Scientist: The surface in question is a mostly helical face of an HxlR family transcriptional regulator from Actinomycetes. The binder is a nanobody, numbered sequentially rather than by an antibody scheme.

The target sequence is MTGTSTKPGTPGDQAAPGSIVGPQRELLDQLLDKWGQLLLTSLCQQPRRFNELKRELDGITQKSLTQALRRLERNGLVERQVLKQRPIAVEYRITPLGRTLDKPFLTLLAWTADHLAEVEQHRDAYDQDSDNL

The starting nanobody is QVQLVESGGGLVQAGGSLRLSCAASGFGLLIDGAHWYRQAPGKEREWVAAIRVPTGRTHYADSVKGRFTISRDNAKNTVYLQMNSLKPEDTAVYYCNVDLVDLGGRIYNYWGQGTQVTVSS

Predicted structure:
Amino acid sequence: MTGTSTKPGTPGDQAAPGSIVGPQRELLDQLLDKWGQLLLTSLCQQPRRFNELKRELDGITQKSLTQALRRLERNGLVERQVLKQRPIAVEYRITPLGRTLDKPFLTLLAWTADHLAEVEQHRDAYDQDSDNL
Amino acid sequence: QVQLVESGGGLVQAGGSLRLSCAASGFGLLIDGAHWYRQAPGKEREWVAAIRVPTGRTHYADSVKGRFTISRDNAKNTVYLQMNSLKPEDTAVYYCNVDLVDLGGRIYNYWGQGTQVTVSS
């Protein structure tokens, strides 16, 4: 929020039904992050080391990969496991909690596969209206 | 881990019907395209049918046209092969081969383990 701070903490601050605020909104934003989704998909296939993930996710920077993995770990969706300490060997793996996202993500993918043609019709109509360009 | 689970095979009399299923279990992976193949004992594996899942376009081998129908259920991440008017010549192990797509558009290809279909006279 720019310009005005809303301070939570008083009794009676309530979201409208169905509204997404605070921690739930934060989680949804992180789940919709491109790198987070691709990381979960990759790690569900098998555990992987940092450099394997960096090679697999074309275009990700080391900073972005580090930040995405930390967010997933902080939310309990991914865990970091030390395999050896000499030399240090670390893997990342999806957690049981992270695996519960399979159905929601499949539902979104299926929706796009089922509805893309209709969405494209709406895009074409919108783009043909010169007031929208 | 990605797994393809084929099911629906079995023993059926000639003229009967079976429906095969090929369900993908893989996090964040949707079937983008699929093929059914079959292999009879002592013969080479033979292509049977294909579907492009986003468009629904289907293709069939001449030997099965009009009798077999390939279809999908995207919500279940499953492809089907409806086999009608079965003949003893349709006896084979049936394999699905699927292309899976992730949220980033990457394609992965997998084979199922196969399911036996036996058509008795």
């Amino acid at each position: 929020m720019t310009g005005t701070s809303t301070k939570p903490g008083t009794p009676g601050d309530q979201a409208a039904p169905g509204s997404i605020v605070g921690p739930q909104r934060e989680l949804l934003d992180q789940l919709l992050d491109k790198w987070g989704q691709l990381l979960l998909t990759s790690l569900c296939q098998q555990p992987r080391r940092f450099n394997e993930l960096k090679r697999e996710l074309d275009g990700i920077t080391q900073k972005s990969l580090t930040q995405a993995l930390r967010r997933l770990e902080r939310n309990g969706l991914v865990e970091r496991q030390v395999l050896k300490q000499r030399p240090i060997a670390v893997e990342y793996r999806i957690t049981p909690l992270g695996r519960t996202l399979d159905k929601p993500f499949l539902t979104l993918l299926a929706w796009t596969a089922d509805h893309l043609a209709e969405v494209e019709q709406h895009r074409d109509a919108y783009d043909q209206d010169s007031d929208n360009l | 881990q990605v797994q393809l689970v084929e099911s629906g095979g079995g023993l059926v009399q000639a003229g009967g019907s079976l429906r095969l299923s090929c369900a993908a279990s893989g996090f964040g992976l949707l079937i983008d395209g699929a093929h059914w193949y079959r292999q009879a004992p002592g013969k080479e594996r033979e292509w049977v049918a294909a579907i492009r899942v986003p468009t629904g376009r289907t293709h069939y081998a001449d030997s099965v046209k009009g009798r077999f129908t390939i279809s999908r259920d995207n919500a279940k991440n499953t492809v089907y092969l409806q086999m009608n008017s079965l003949k003893p010549e349709d006896t084979a192990v049936y394999y699905c081969n699927v292309d899976l797509v992730d949220l980033g558009g990457r394609i992965y290809n997998y084979w199922g383990q196969g399911t036996q279909v036996t058509v008795s006279s």

Colleague: All the structures and binding outcomes we discuss come from computation, not from measurement. The starting nanobody, our first parent sequence, has no reliable modelled position on the target.

Scientist: What happens with L29H in the binder's CDR1 loop, together with D102E and G104I in CDR3?

Colleague: This mutant is expected to be a weaker binder. Neither it nor the parent sequence docks convincingly, so contacts cannot explain why.

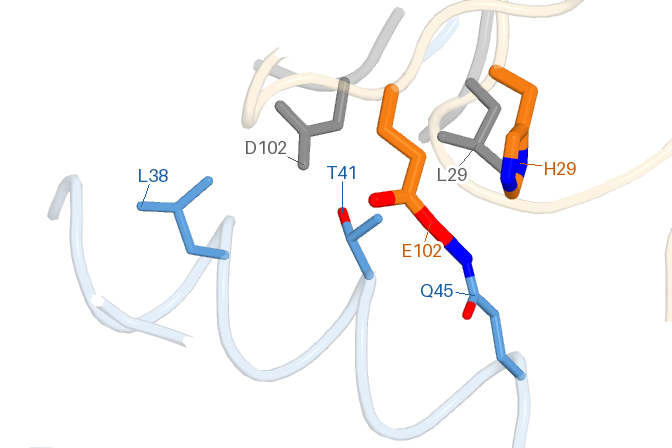
L29H and D102E near target Leu38, Thr41 and Gln45, with old side chains gray, new ones orange and target residues blue. These views use one predicted model apiece and draw its polar contacts as dashes; the text goes by what most predictions agree on, which may be fewer bonds.

Scientist: And F27R, in CDR1?

Colleague: It is predicted to destabilize the complex. A positive charge replaces an aromatic ring, and the binder's placement remains uncertain.

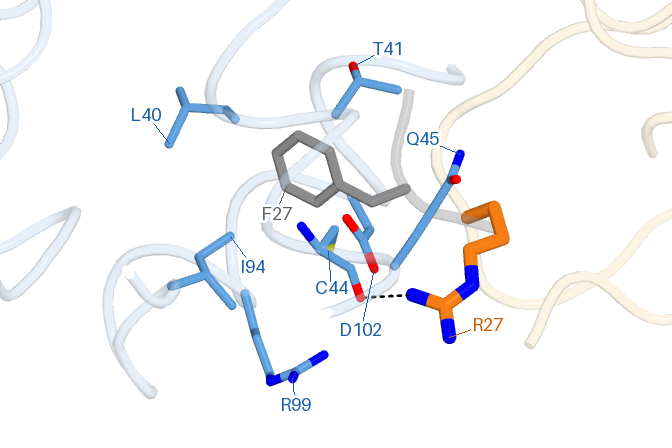
F27R with target Leu40, Cys44, Arg99 and Asp102.

Scientist: What about R106L, in CDR3?

Colleague: Predicted stability is about the same, so the parent sequence stays. Trading this charge for a hydrophobic side chain still yields no dependable binding geometry.

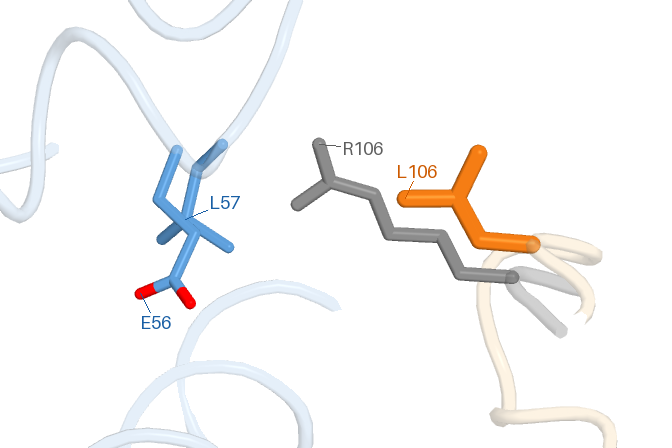
R106L beside target Glu56 and Leu57.

Scientist: What do G28D and L29W in CDR1 do alongside L103Y in CDR3?

Colleague: Together they give a weaker predicted binder. With an added acid and two aromatic side chains, the nanobody still has no clear placement, and no single mutation can be blamed.

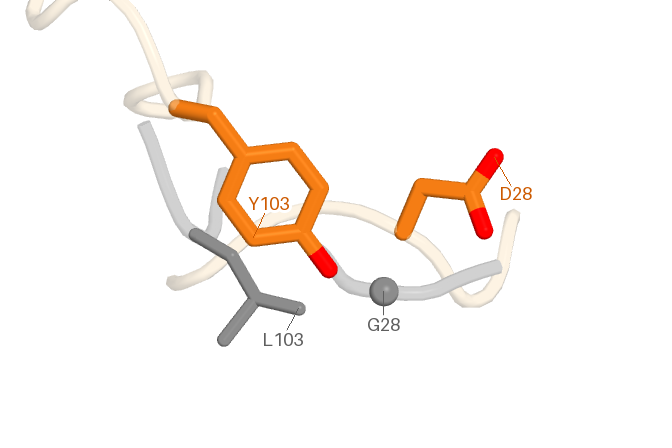
L103Y and G28D, with the old binder overlaid on the new pose and no target residue near enough to draw.

Scientist: How does F27I fare?

Colleague: It is predicted to stabilize the complex, and this mutant becomes the parent sequence. The binder now has a defined pose, with its Ile27 nestled against target Leu40, Cys44, Arg99, Asp102 and Phe105, and that residue's backbone hydrogen-bonded to target Thr41. A nonpolar side chain plausibly suits this partly hydrophobic pocket, though the contacts don't explain why phenylalanine does less well.

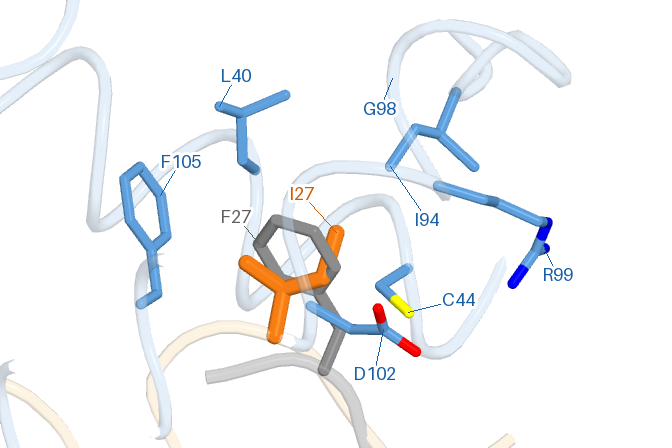
F27I among target Leu40, Cys44, Arg99, Asp102 and Phe105.

Scientist: And L103H, in CDR3?

Colleague: We expect a weaker binder. Binder Leu103 rests against target Gln37 and Leu109, whereas with histidine the pose becomes unreliable. A polar ring is probably a poorer partner for the target's leucine.

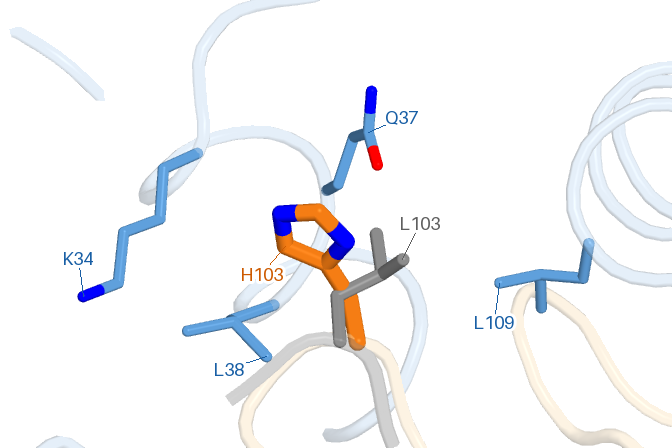
L103H near target Lys34, Gln37, Leu38 and Leu109.

Scientist: What does L29Y do?

Colleague: That mutation is predicted to destabilize the complex. Binder Leu29 lies against target Thr41, and the mutant has no settled position. The larger ring may be hard to accommodate there.

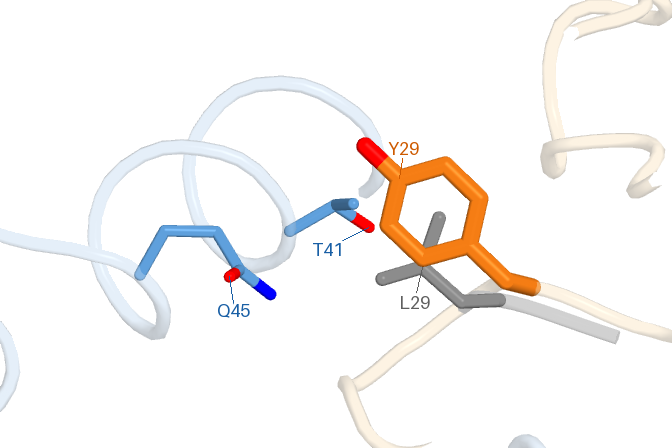
L29Y beside target Thr41 and Gln45.

Scientist: What about D102N, in CDR3?

Colleague: This mutant is expected to be a stronger binder and becomes the parent sequence. Both the old and new side chains touch target Leu38, while binder Tyr108 gains a hydrogen bond to target Glu56. A neutral amide is presumably easier to bury beside a leucine than a charged carboxylate is.

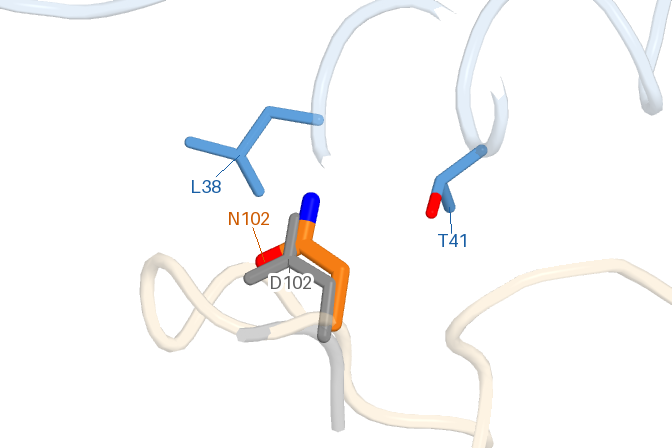
D102N with target Leu38 and Thr41.

Scientist: And G28A?

Colleague: The modelled complex is destabilized. Binder Gly28 only grazes target Thr41, Phe105 and Leu109, while alanine sits against the first two. Binder Leu29 also reaches target Gln45, and binder Leu30 reaches target Leu109, so the contacts don't account for the loss.

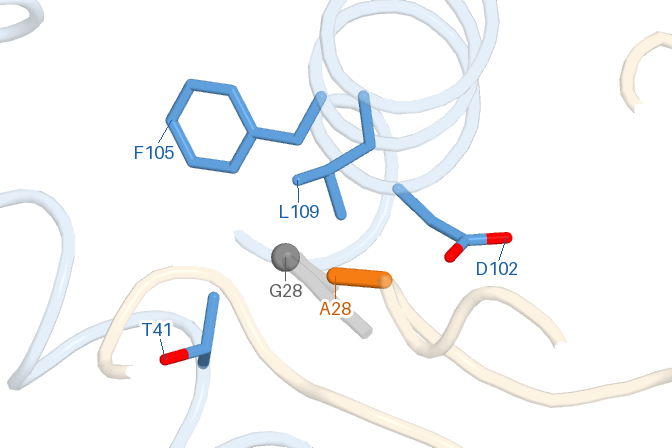
G28A near target Thr41, Asp102, Phe105 and Leu109.

Scientist: What happens with I27E?

Colleague: It is expected to be a far weaker binder. Binder Ile27 occupies the pocket, now touching target Leu101 as well, but glutamate leaves no trustworthy pose. Burying a negative charge among nonpolar residues and next to target Asp102 is likely costly.

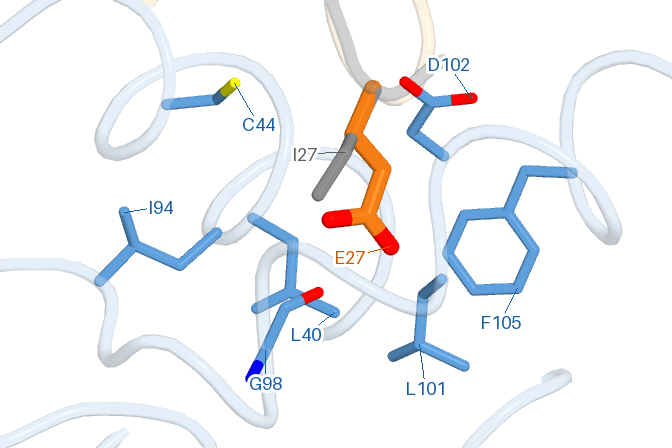
I27E overlaid on the earlier design's pose, with target Leu40, Cys44, Leu101, Asp102 and Phe105.

Scientist: How about L103Y on its own?

Colleague: It is predicted to destabilize the complex. Tyrosine keeps the contact with target Gln37 but exchanges target Leu109 for Lys34. Elsewhere, binder Leu30 picks up target Leu109, and binder Ile27 loses target Leu101. As with histidine, a ring bearing a polar group seems to suit this spot less than leucine.

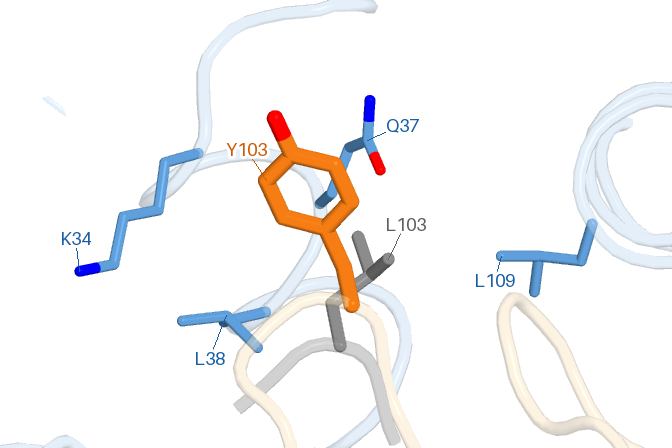
L103Y with target Lys34, Gln37, Leu38 and Leu109.

Scientist: And G26L, in CDR1?

Colleague: The prediction is a weaker binder. Binder Gly26 just brushes target Cys44 and Asp102, and leucine makes the docking uncertain. The loop may need glycine's small size or backbone freedom at the pocket's edge.

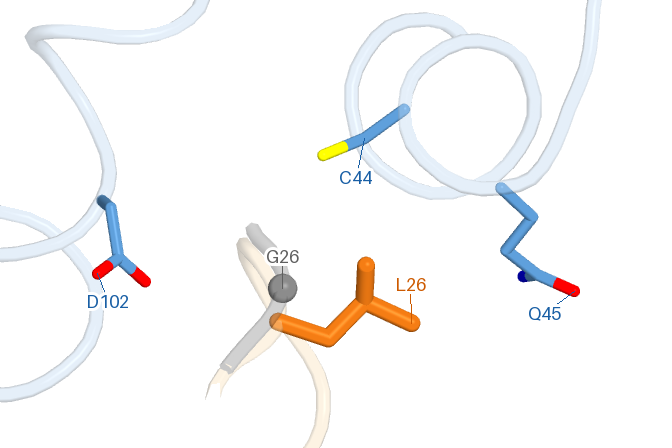
G26L near target Cys44, Gln45 and Asp102.

Scientist: What does Y108S do in CDR3?

Colleague: Computed stability is essentially unchanged, and the parent sequence stays. Binder Tyr108 leans on target Gln45 and hydrogen-bonds to target Glu56, while serine makes no lasting contact. Those interactions therefore appear dispensable.

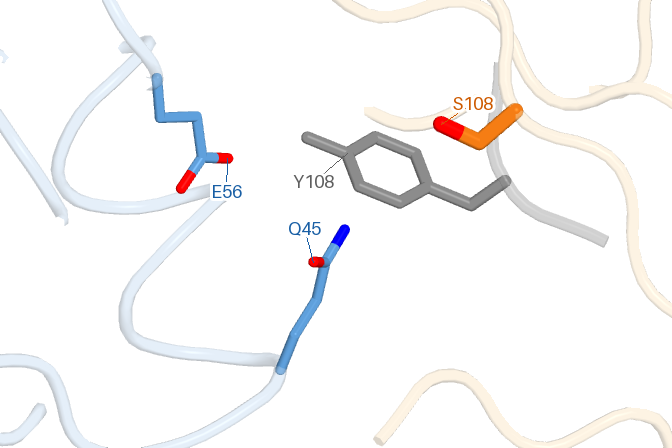
Y108S beside target Gln45 and Glu56.

Scientist: What about I27W and G28A, combined with V101L in CDR3?

Colleague: They are predicted to stabilize the complex greatly, and all three enter the parent sequence. Binder Trp27 keeps isoleucine's pocket contacts, adds packing against target Thr41 and Ile94, and hydrogen-bonds to Thr41. Where glycine made only glancing contact, binder Ala28 meets target Asp102, Phe105 and Leu106, its backbone hydrogen-bonded to Asp102. Binder Leu101 reaches target Leu109, whereas valine had no steady partner.

Binder Leu30 also gains target Leu106, Leu109 and Ala110, while binder Asn102 loses target Leu38 and binder Tyr108 loses target Gln45 and Glu56. Broader hydrophobic burial may explain the gain, but this mutant cannot apportion the credit. G28A alone is unfavorable, so its effect may depend on its neighbors.

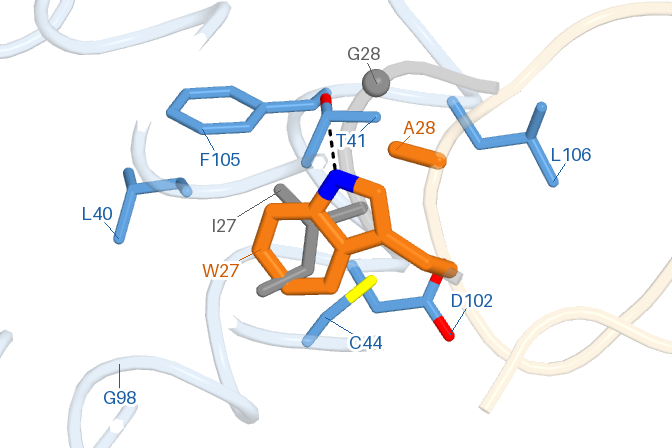
I27W and G28A with target Leu40, Thr41, Cys44, Asp102, Phe105 and Leu106.

Scientist: And L30R, in CDR1?

Colleague: A much weaker binder is expected. Arginine keeps target Leu109, hydrogen-bonds to its backbone and reaches target Ala113, but gives up leucine's contacts with target Leu106 and Ala110. Binder framework residue Asn77 also loses target Leu106. The hydrogen bond apparently cannot repay placing a charge on this nonpolar patch.

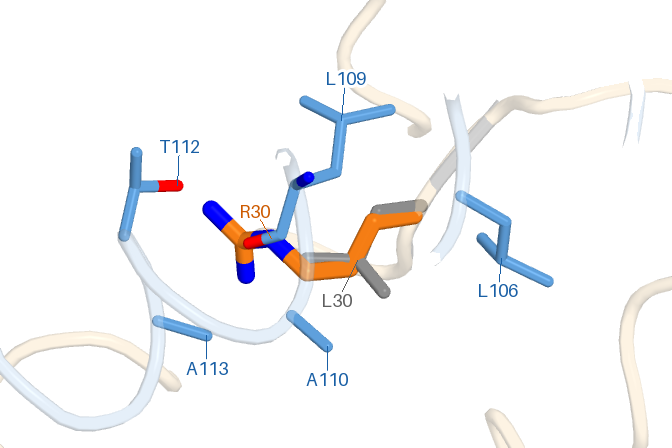
L30R near target Leu106, Leu109, Ala110 and Ala113.

Scientist: How does R106Y fare?

Colleague: It makes little difference to predicted binding, so arginine stays. Both side chains touch target Leu38, but tyrosine lacks arginine's hydrogen bond to the backbone of target Glu56, and binder Asn102 loses contact with target Gln37. Together with R106L, this suggests a tolerant position.

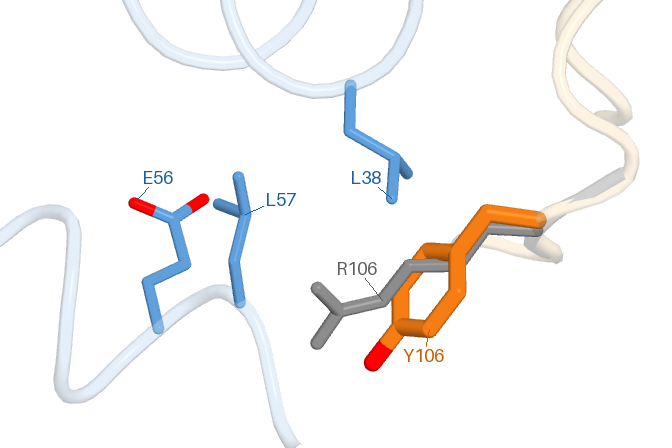
R106Y with target Leu38, Glu56 and Leu57.

Scientist: What about G104A, in CDR3?

Colleague: This mutation is predicted to stabilize the complex and joins the parent sequence. Binder Gly104 only skims target Lys34, Gln37 and Leu38, whereas alanine settles against Lys34 and Leu38. The added methyl group probably fills a small gap, although binder Asn102 loses target Gln37.

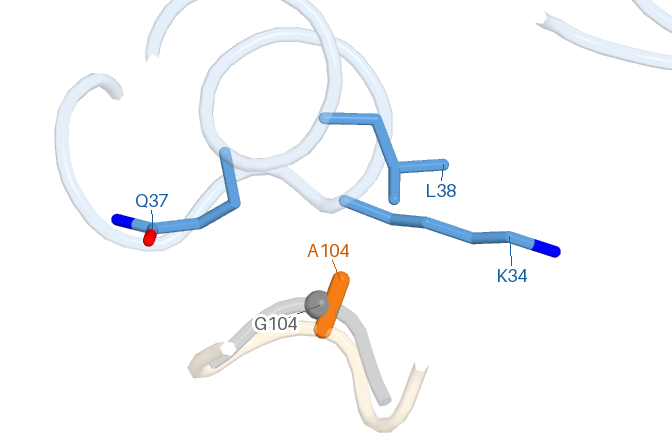
G104A beside target Lys34, Gln37 and Leu38.

Scientist: And W27F?

Colleague: That mutant is expected to be a weaker binder, so tryptophan stays. Phenylalanine retains most pocket contacts but loses both the packing and the hydrogen bond with target Thr41. Binder Ala28 stops packing against target Asp102 and Leu106, and the backbone of binder Val2 loses its hydrogen bond to target Gln45. This isolates a contribution from tryptophan, plausibly through its larger ring and its NH group.

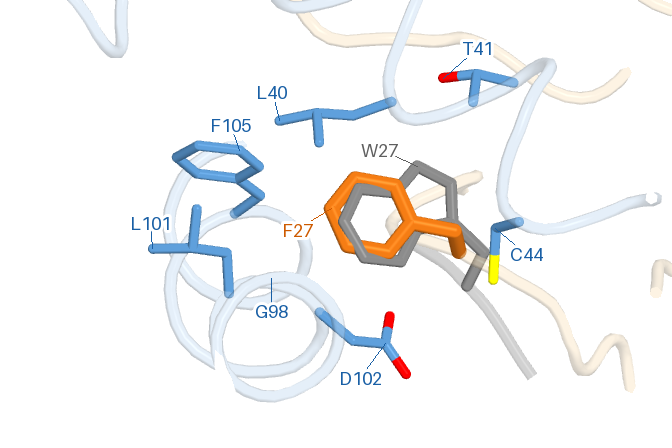
W27F among target Leu40, Thr41, Cys44, Leu101, Asp102 and Phe105.

Scientist: Which design comes out best overall?

Colleague: The one carrying F27W, G28A, V101L, D102N and G104A. It is expected to be a far stronger binder than the start, and its interface is modelled with confidence.

Its sequence is QVQLVESGGGLVQAGGSLRLSCAASGWALLIDGAHWYRQAPGKEREWVAAIRVPTGRTHYADSVKGRFTISRDNAKNTVYLQMNSLKPEDTAVYYCNVDLLNLAGRIYNYWGQGTQVTVSS

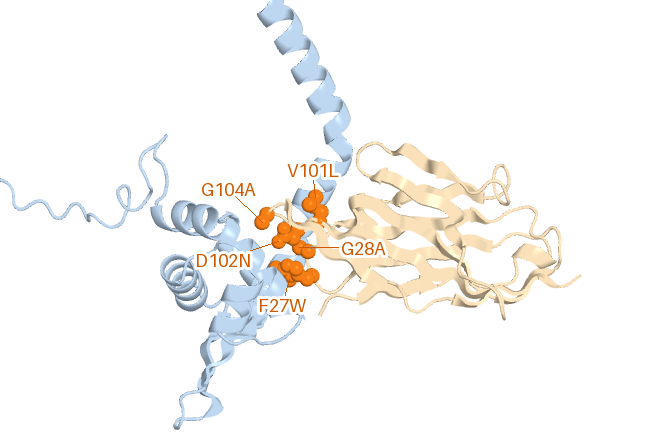
The whole final complex, with the target pale blue, the binder pale orange and side chains that differ from the start as orange spheres.

Scientist: So what does this target want from a binder?

Colleague: The predictions favor a large hydrophobic anchor at binder position 27, preferably tryptophan, in the pocket lined by target Leu40, Cys44, Ile94, Leu101 and Phe105, with a hydrogen bond to target Thr41. They favor binder Leu30 on the patch of target Leu106, Leu109 and Ala110, and binder Leu103 against target Gln37 and Leu109. Nearby in CDR3, they prefer neutral asparagine to aspartate at 102, and alanine to glycine at 104. Binder Ala28 and Leu101 are supported only in combination with Trp27, while binder positions 106 and 108 tolerate the substitutions tried.

On the binder, the predictions argue against charges at 27 or 30, histidine or tyrosine at 103, tyrosine in place of Leu29, and a bulky replacement for Gly26.